# A nanobody against an Idiomarina GreA/GreB family elongation factor

Target, the Idiomarina GreA/GreB family elongation factor: MDPIELSLLLERLEFSQKSSSRLLGRVTVGSSVTIKNRATREKVTVTLVPPELADPEEKVISFISPLGSALLGLKLGDVAVTEFGRRTDKWDVISVNQKK

Starting nanobody, numbered sequentially along the chain: QVQLQESGGGLVQPGGSLRLSCAASGSISSSKQNGWYRQAPGKQREQVATIYFIVSPLYADSVKGRFTISRDNAKNTVYLQMNSLKPEDTAVYYCNAFKAYSVFSFLPSWGQGTQVTVSS

Modelled complex:
Amino acid sequence: MDPIELSLLLERLEFSQKSSSRLLGRVTVGSSVTIKNRATREKVTVTLVPPELADPEEKVISFISPLGSALLGLKLGDVAVTEFGRRTDKWDVISVNQKK
Amino acid sequence: QVQLQESGGGLVQPGGSLRLSCAASGSISSSKQNGWYRQAPGKQREQVATIYFIVSPLYADSVKGRFTISRDNAKNTVYLQMNSLKPEDTAVYYCNAFKAYSVFSFLPSWGQGTQVTVSS
Repeated sequence: MDPIELSLLLERLEFSQKSSSRLLGRVTVGSSVTIKNRATREKVTVTLVPPELADPEEKVISFISPLGSALLGLKLGDVAVTEFGRRTDKWDVISVNQKK
Repeated sequence: QVQLQESGGGLVQPGGSLRLSCAASGSISSSKQNGWYRQAPGKQREQVATIYFIVSPLYADSVKGRFTISRDNAKNTVYLQMNSLKPEDTAVYYCNAFKAYSVFSFLPSWGQGTQVTVSS
């Protein structure tokens, strides 16, 4: 992750933790998000957490992971874009479940 | 997986200084996050300092202004400069390195720790 992307991610994280109007249906730390890969049609539900709590085998992913960072701040119907290795994937956000 | 080894710990008097090193096997340049953590007996491991390559480091409030984290990619080493040491800084210090291994993962590797003891 380049430094501009990291700075923007940290700003989005701080933002998602403060404003109630911005938490209306948006992905935040603690959210469970169901997404679908457009190319593979794979459907998966992930939970966003701080890096220290991540357990990818249980679909509990860090908000700094390629997918977690792409999901932060999105809402139902949005598209997350991940770039990892030489692959770009698009993921449709199907549902967002807010947890406190 | 990156293997990490801490060194530079020891016994020091209050007000003294130590420099910890965290040597990595393999390239550390692909790690997106490195940190130093500490654990005193009977306490949980706590964050001390975290570095993302170009963003200002994040420090625990208790060490701000006294500790400095840095990273040397050519030497595959992360450093923690500890100044104005206090008895409360006594702990085993661990370094870590976070890397992405897939779109889902961003996981740490940990070192084995180095003891820092601050006593008169």

All structures here were modeled, and every effect on binding is a prediction drawn from them, not a measurement.

## The CDR3 contacts and binder Tyr52

Design 1 made p.Phe104Ile in CDR3, where the binder's phenylalanine lay against target Val46, Ile61 and Leu67. Applied to the starting binder, the mutation was predicted to be detrimental to binding. No reliable pose emerged, and the baseline stayed. Isoleucine is also hydrophobic, so this patch probably needed the ring's reach or flat shape.

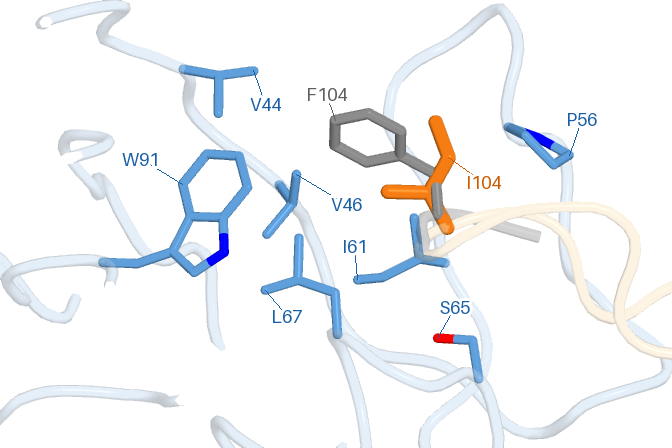
The p.Phe104Ile site with target Val46, Ile61 and Leu67, with the old side chain in gray, the new one in orange and target residues in blue. These views use one predicted model apiece and draw its polar contacts as dashes; the text goes by what most predictions agree on, which may be fewer bonds.

Design 2 was p.Tyr52Leu/p.Phe106Glu. Binder Tyr52, in CDR2, rested on target Leu6 and Ile64, while Phe106 met target Pro51, Ser62, Ile64 and Ser65. The predicted call was reduced binding. The complex was too uncertain to read, and the pair was dropped. Burying a charge at 106 could be costly, but the lost ring at 52 might also have mattered.

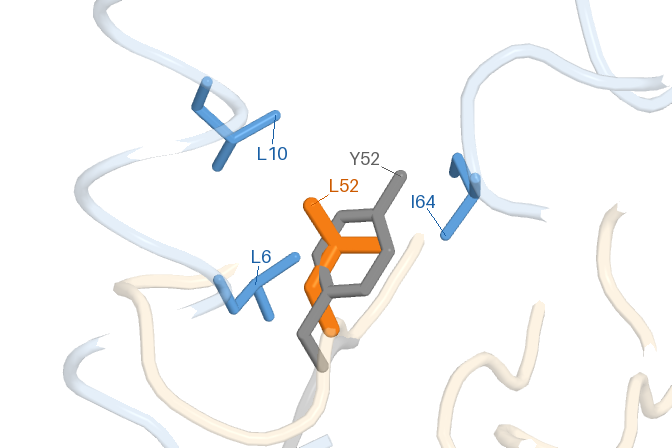
The p.Tyr52Leu variant laid onto the earlier pose, with target Leu6, Leu10 and Ile64.

Design 3, p.Phe98Val, replaced a CDR3 ring that sat on target Pro51. What it produced in the model was weaker binding, with no dependable placement, so Phe98 stayed. Aromatic rings stack well on proline, and valine was probably too short to make up that contact.

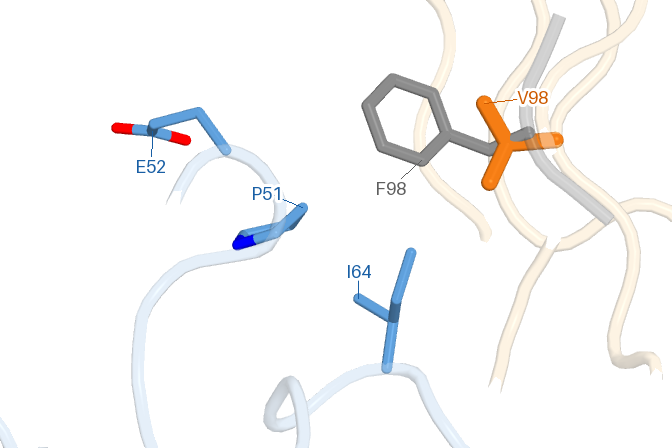
The p.Phe98Val site with target Pro51, Glu52 and Ile64.

Design 4 was p.Val103His/p.Phe104Leu. Binder Val103 touched target Pro66 and Phe84 and made a backbone-to-backbone hydrogen bond with Leu67, part of the patch under Phe104. The pair was predicted to harm binding and was set aside without a credible pose. A polar histidine on a nonpolar surface and the missing ring at 104 were both plausible causes.

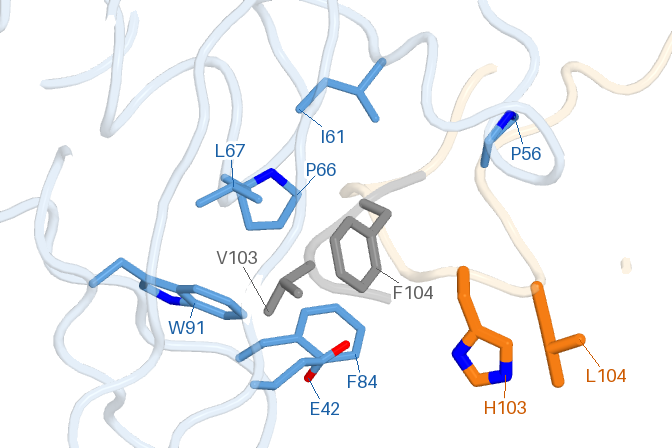
The p.Val103His/p.Phe104Leu variant laid onto the earlier pose, with target Ile61, Pro66, Leu67 and Phe84.

Design 5, p.Ala100Val/p.Tyr101Gln, changed an alanine resting on target Pro66 and a tyrosine that only grazed target Phe84. The prediction called for reduced binding. Its pose was unresolved, and the baseline held. Valine may have crowded the proline, though the glutamine's share could not be separated.

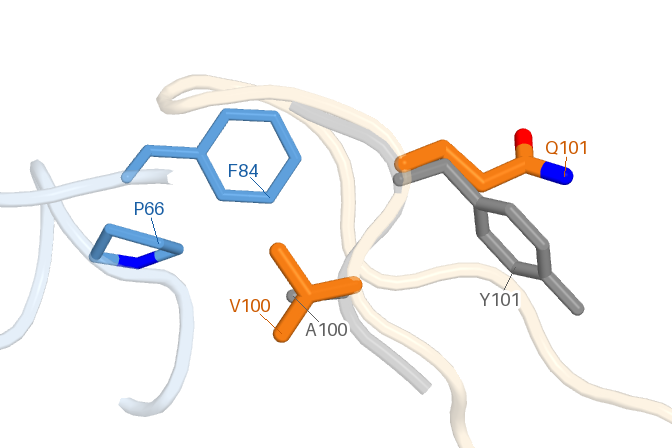
The p.Ala100Val/p.Tyr101Gln sites with target Pro66 and Phe84.

## The faces around target Leu6, Pro56 and Pro66

Design 6 was p.Tyr52Asn/p.Leu107Ala, altering the binder's tyrosine on target Leu6 and Ile64 and its leucine on target Pro56. The modeled result was weaker binding, with no trustworthy complex, and neither mutation was kept. Both removed nonpolar surface, which may have left those target residues poorly covered.

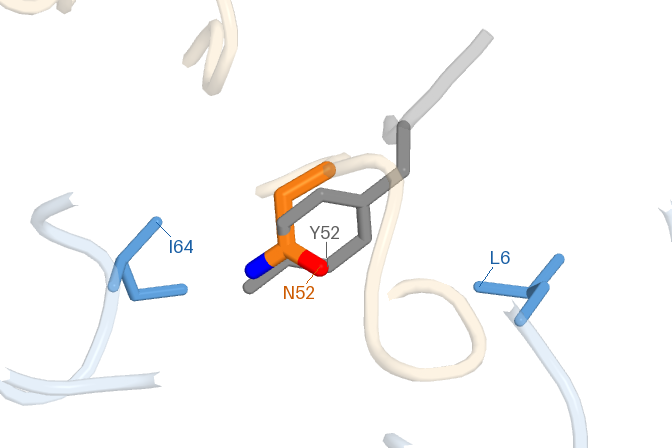
The p.Tyr52Asn site with target Leu6 and Ile64.

Design 7, p.Tyr52Gln/p.Val55Ala, changed the same tyrosine along with a CDR2 valine that brushed target Ser7. Together they were predicted to be detrimental. The binder could not be placed with confidence, and the baseline stood. An amide seemed a poor partner for target leucine and isoleucine, although shortening Val55 might have contributed.

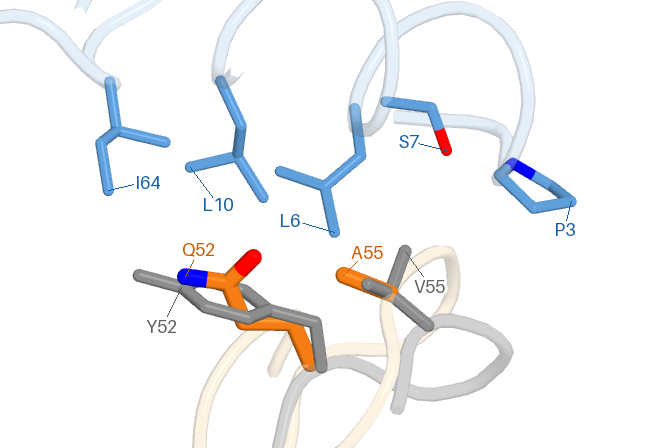
The p.Tyr52Gln/p.Val55Ala variant laid onto the earlier pose, with target Leu6, Ser7 and Ile64.

Design 8 was p.Tyr52Arg/p.Phe104Arg, replacing the binder's rings on target Leu6 and Ile64 and on target Val46, Ile61 and Leu67. The call was a predicted loss of binding, and the pair was discarded with its pose undetermined. Either arginine would likely have given up water without finding a charged partner in these hydrophobic patches.

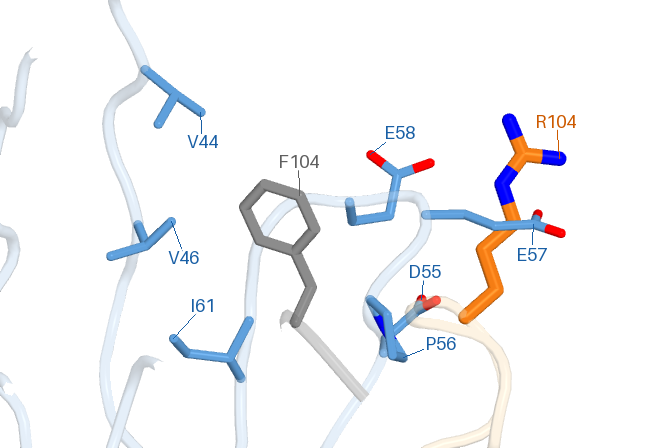
The p.Tyr52Arg/p.Phe104Arg variant laid onto the earlier pose, with target Val46, Pro56, Glu57 and Ile61 around binder position 104.

Design 9 made p.Ala100Leu alone, at the binder's contact with target Pro66. It produced weaker predicted binding and no convincing pose, so alanine remained. Together with the valine of design 5, this suggested little room for more than a methyl group.

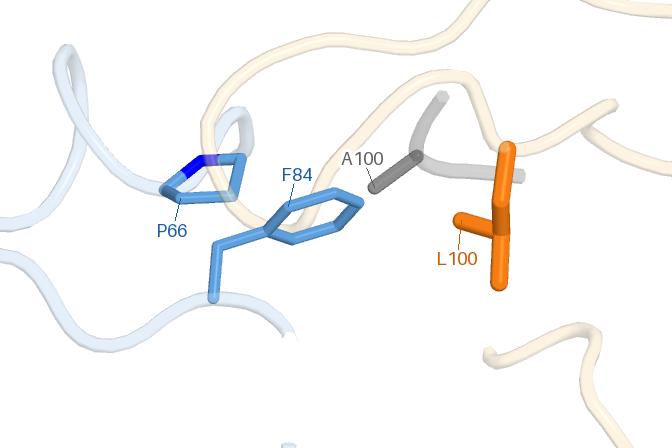
The p.Ala100Leu variant laid onto the earlier pose, with target Pro66 and Phe84.

Design 10 was p.Val103Thr/p.Ser105Lys. Binder Val103 lay on target Pro66 and Phe84, its backbone bonded to Leu67, and Ser105 lay on target Pro56. The pair was predicted to hurt binding. It yielded no firm pose and was dropped. Threonine keeps valine's shape but adds a hydroxyl, while lysine brings length and charge; either might have disturbed close packing.

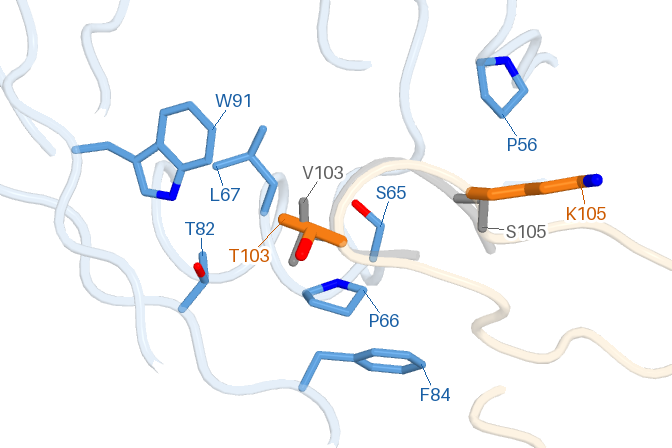
The p.Val103Thr/p.Ser105Lys sites with target Pro56, Pro66, Leu67 and Phe84.

Design 11, p.Tyr52Trp/p.Tyr101Phe, exchanged the binder's ring on target Leu6 and Ile64 and the one at the edge of target Phe84. The prediction was reduced binding, without a readable interface, and the starting sequence remained the baseline. Staying aromatic was not enough. Tryptophan may have been too bulky, but Tyr52 was never mutated alone.

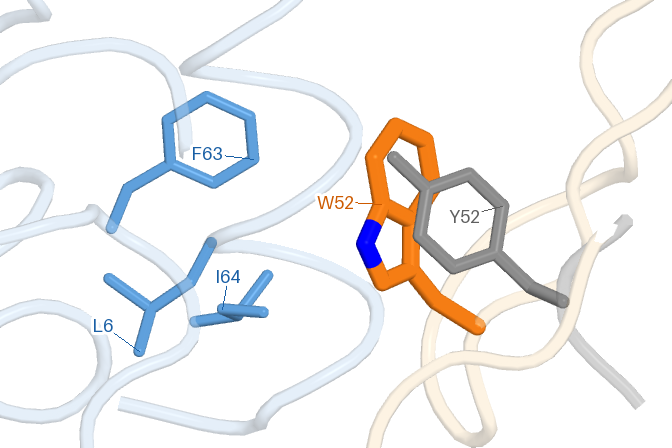
The p.Tyr52Trp site with target Leu6, Phe63 and Ile64.

## The CDR3 loop and target residues 62 to 69

Design 12 made p.Ser102Asp, at a binder serine in only glancing contact with target Pro66 and Phe84. What it produced was tighter predicted binding, and it became the baseline. The aspartate touched the same two residues just as lightly, so the contacts did not explain the gain. An effect on the loop's conformation was one possibility.

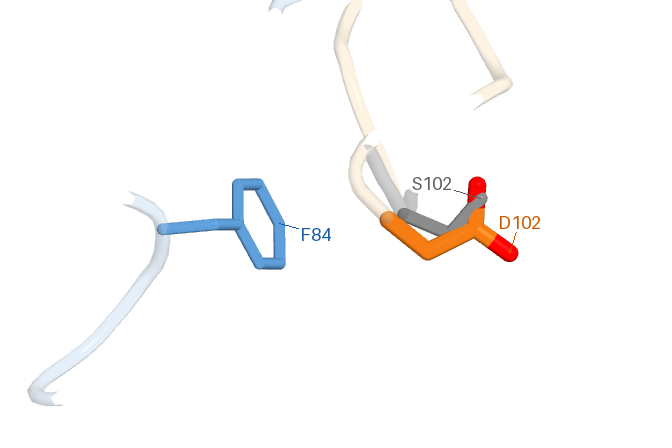
The p.Ser102Asp site with target Phe84.

Design 13 was p.Pro57Tyr/p.Phe106Ile. Binder Pro57, in CDR2, had no lasting contact with the target, and Phe106 covered target Pro51, Ser62, Ile64 and Ser65. Applied to the new baseline, the pair was predicted to benefit binding, and both mutations were carried forward.

Ile106 kept all four partners and Tyr57 found no stable one, but the pose shifted. In CDR1, Lys32 gained packing and a hydrogen bond with target Ser69, and Gln33 reached target Ile64. Binder Phe104 lost target Val46, and Leu107 lost target Pro56. A smaller hydrophobe at 106, or a CDR2 freed of its proline, may have let the binder settle differently.

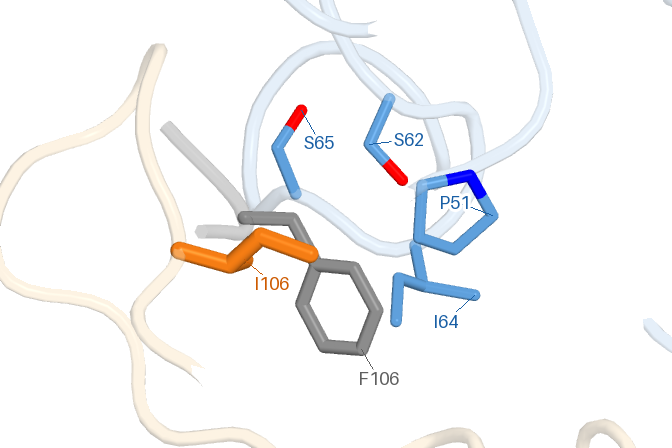
The p.Phe106Ile site with target Pro51, Ser62, Ile64 and Ser65.

Design 14 was p.Phe98Ile/p.Phe104Pro. In this baseline, binder Phe98 touched target Pro51 and Ile64, and Phe104 touched target Ile61 and Leu67. The predicted call was sharply reduced binding, with no reliable pose, and the pair was rejected. It removed two rings that had each seemed important alone, and proline may also have bent the backbone beside the hydrogen bond from binder Val103.

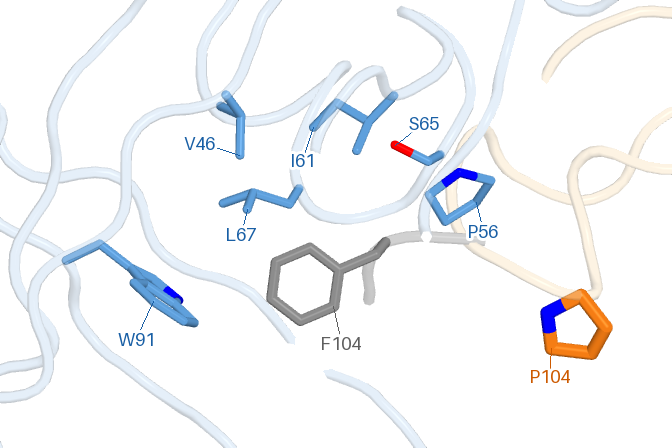
The p.Phe104Pro variant laid onto the earlier pose, with target Val46, Ile61 and Leu67.

Design 15 was p.Lys32Tyr/p.Ser105Tyr. Binder Lys32 lay along target Ile64 and Ser69, hydrogen bonding to the serine, while Ser105 sat on target Pro56. The result was much weaker predicted binding. The model could not settle on a complex, and the baseline stayed. Losing the lysine's bond or forcing a ring into the serine's space could each have been responsible.

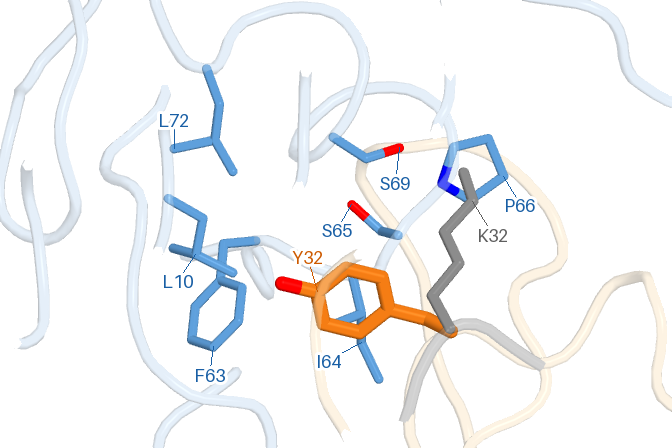
The p.Lys32Tyr variant laid onto the earlier pose, with target Phe63, Ile64, Ser69 and Leu72.

## The target's N-terminal helix, Ile64 and Phe84

Design 16, p.Ser56Ala/p.Tyr101Ile, changed two marginal contacts: a CDR2 serine near target Ser7 and the CDR3 tyrosine near target Phe84. The pair was predicted to be beneficial and became the baseline. Ala56 now rested on target Leu10, while Ile101 still only skimmed Phe84. A methyl group suits a leucine on a helix face, which could explain the gain, although neither mutation was tested alone.

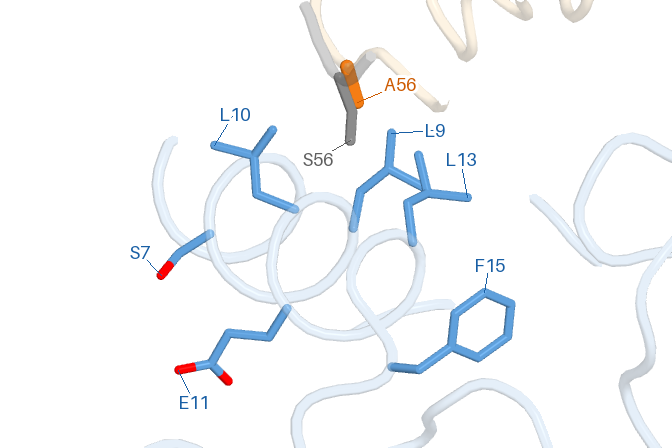
The p.Ser56Ala site with target Ser7, Leu10 and Leu13.

Design 17 was p.Phe98Tyr/p.Val103Ile. Binder Phe98 lay on target Pro51 and Ile64, and Val103 touched target Pro66 and bonded to the Leu67 backbone. The predicted call was essentially no change in binding, so the baseline was kept. Tyr98 held both partners, and Ile103 preserved its contacts while adding target Phe84 and Trp91. Keeping a ring at 98 and a branched hydrophobe at 103 seemed tolerated, but the extra contacts brought no net gain.

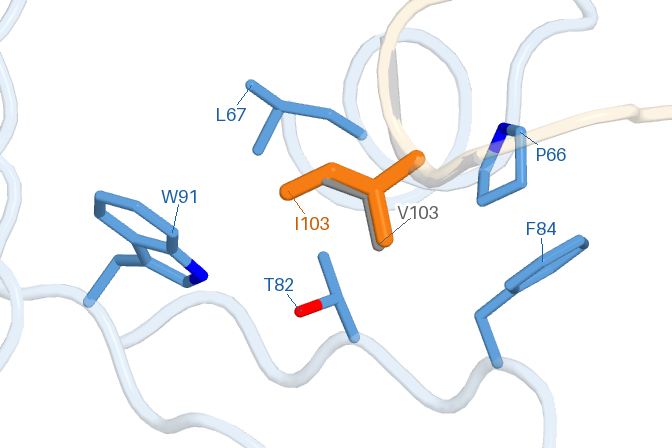
The p.Val103Ile site with target Pro66, Leu67, Phe84 and Trp91.

Design 18, p.Gln33Phe/p.Ile101Trp, replaced the binder's glutamine on target Ile64 and its isoleucine at the fringe of target Phe84. It produced weaker predicted binding and was not adopted. Phe33 still met Ile64 and Trp101 hardly engaged Phe84, but binder Lys32 lost its contact with Ile64. The rings found no new partners, and the one at 33 may have displaced its neighbor.

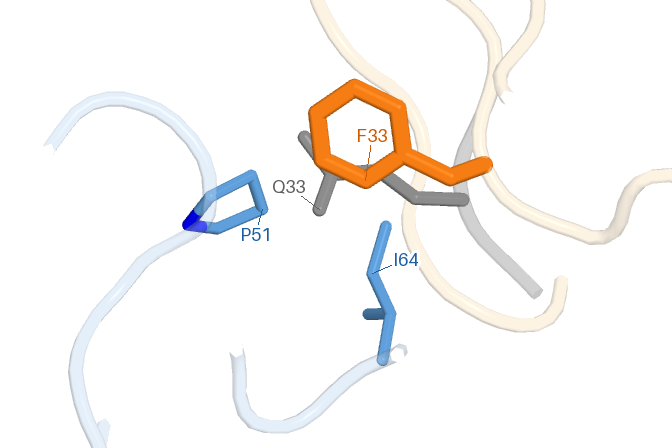
The p.Gln33Phe site with target Pro51 and Ile64.

Design 19 was p.Leu58Gly/p.Asp102Val. Binder Leu58 had no consistent target contact, and Asp102 lightly touched target Pro66 and Phe84. The pair was predicted to be strongly detrimental, gave no dependable pose and was dropped. Such sparse contacts did not explain so large a loss. Valine removed the aspartate favored in design 12, and glycine may have loosened CDR2.

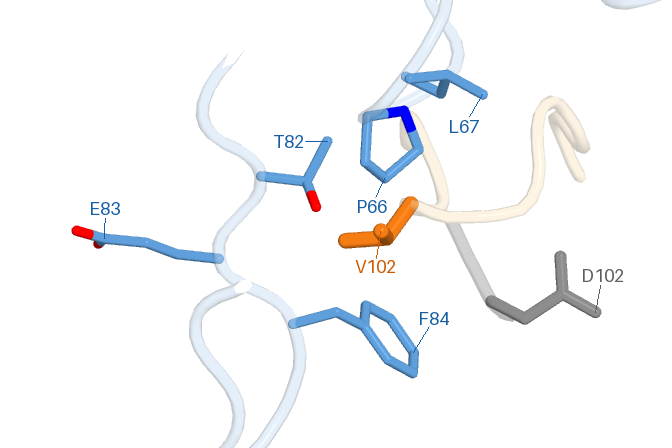
The p.Asp102Val variant laid onto the earlier pose, with target Pro66, Leu67 and Phe84.

## The whole interface

The best overall was design 16, carrying p.Ser56Ala/p.Pro57Tyr/p.Tyr101Ile/p.Ser102Asp/p.Phe106Ile. It was predicted to bind far better than the starting nanobody, although its modeled interface was only moderately certain.

Its sequence: QVQLQESGGGLVQPGGSLRLSCAASGSISSSKQNGWYRQAPGKQREQVATIYFIVAYLYADSVKGRFTISRDNAKNTVYLQMNSLKPEDTAVYYCNAFKAIDVFSILPSWGQGTQVTVSS

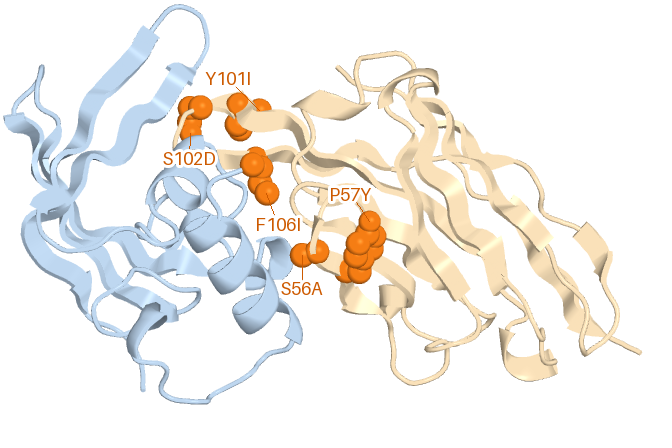
The final complex, with the target in pale blue, the binder in pale orange and the side chains that differ from the start as orange spheres.

The predictions favored a largely nonpolar CDR3 fitted around target residues 61 to 67. Single mutations supported a ring at binder 98 on target Pro51 and Ile64, phenylalanine at 104 on target Ile61 and Leu67, and a small alanine at 100 on target Pro66 and Phe84. Paired mutations pointed less firmly to valine or isoleucine at 103, with its backbone bond to target Leu67, a small residue at 105 on target Pro56, and isoleucine at 106 against target Pro51, Ser62, Ile64 and Ser65. Aspartate was favored at 102 despite making little contact.

The other loops completed the modeled interface. Binder Lys32 bonded to target Ser69 and shared target Ile64 with Gln33. Binder Tyr52 ended up on target Leu13 and Phe63, and the untested Phe53 covered target Phe63, Ile64, Ser69 and Leu72. Binder Val55 and Ala56 offered small hydrophobic groups to target Leu6 and Leu10.

The predictions argued most directly against aliphatic replacements at binder 98 and 104 and extra bulk at 100. With evidence only from pairs, they also disfavored replacing Tyr52, charges at 104 to 106, polar side chains at 103, and large rings at 32, 33 or 105.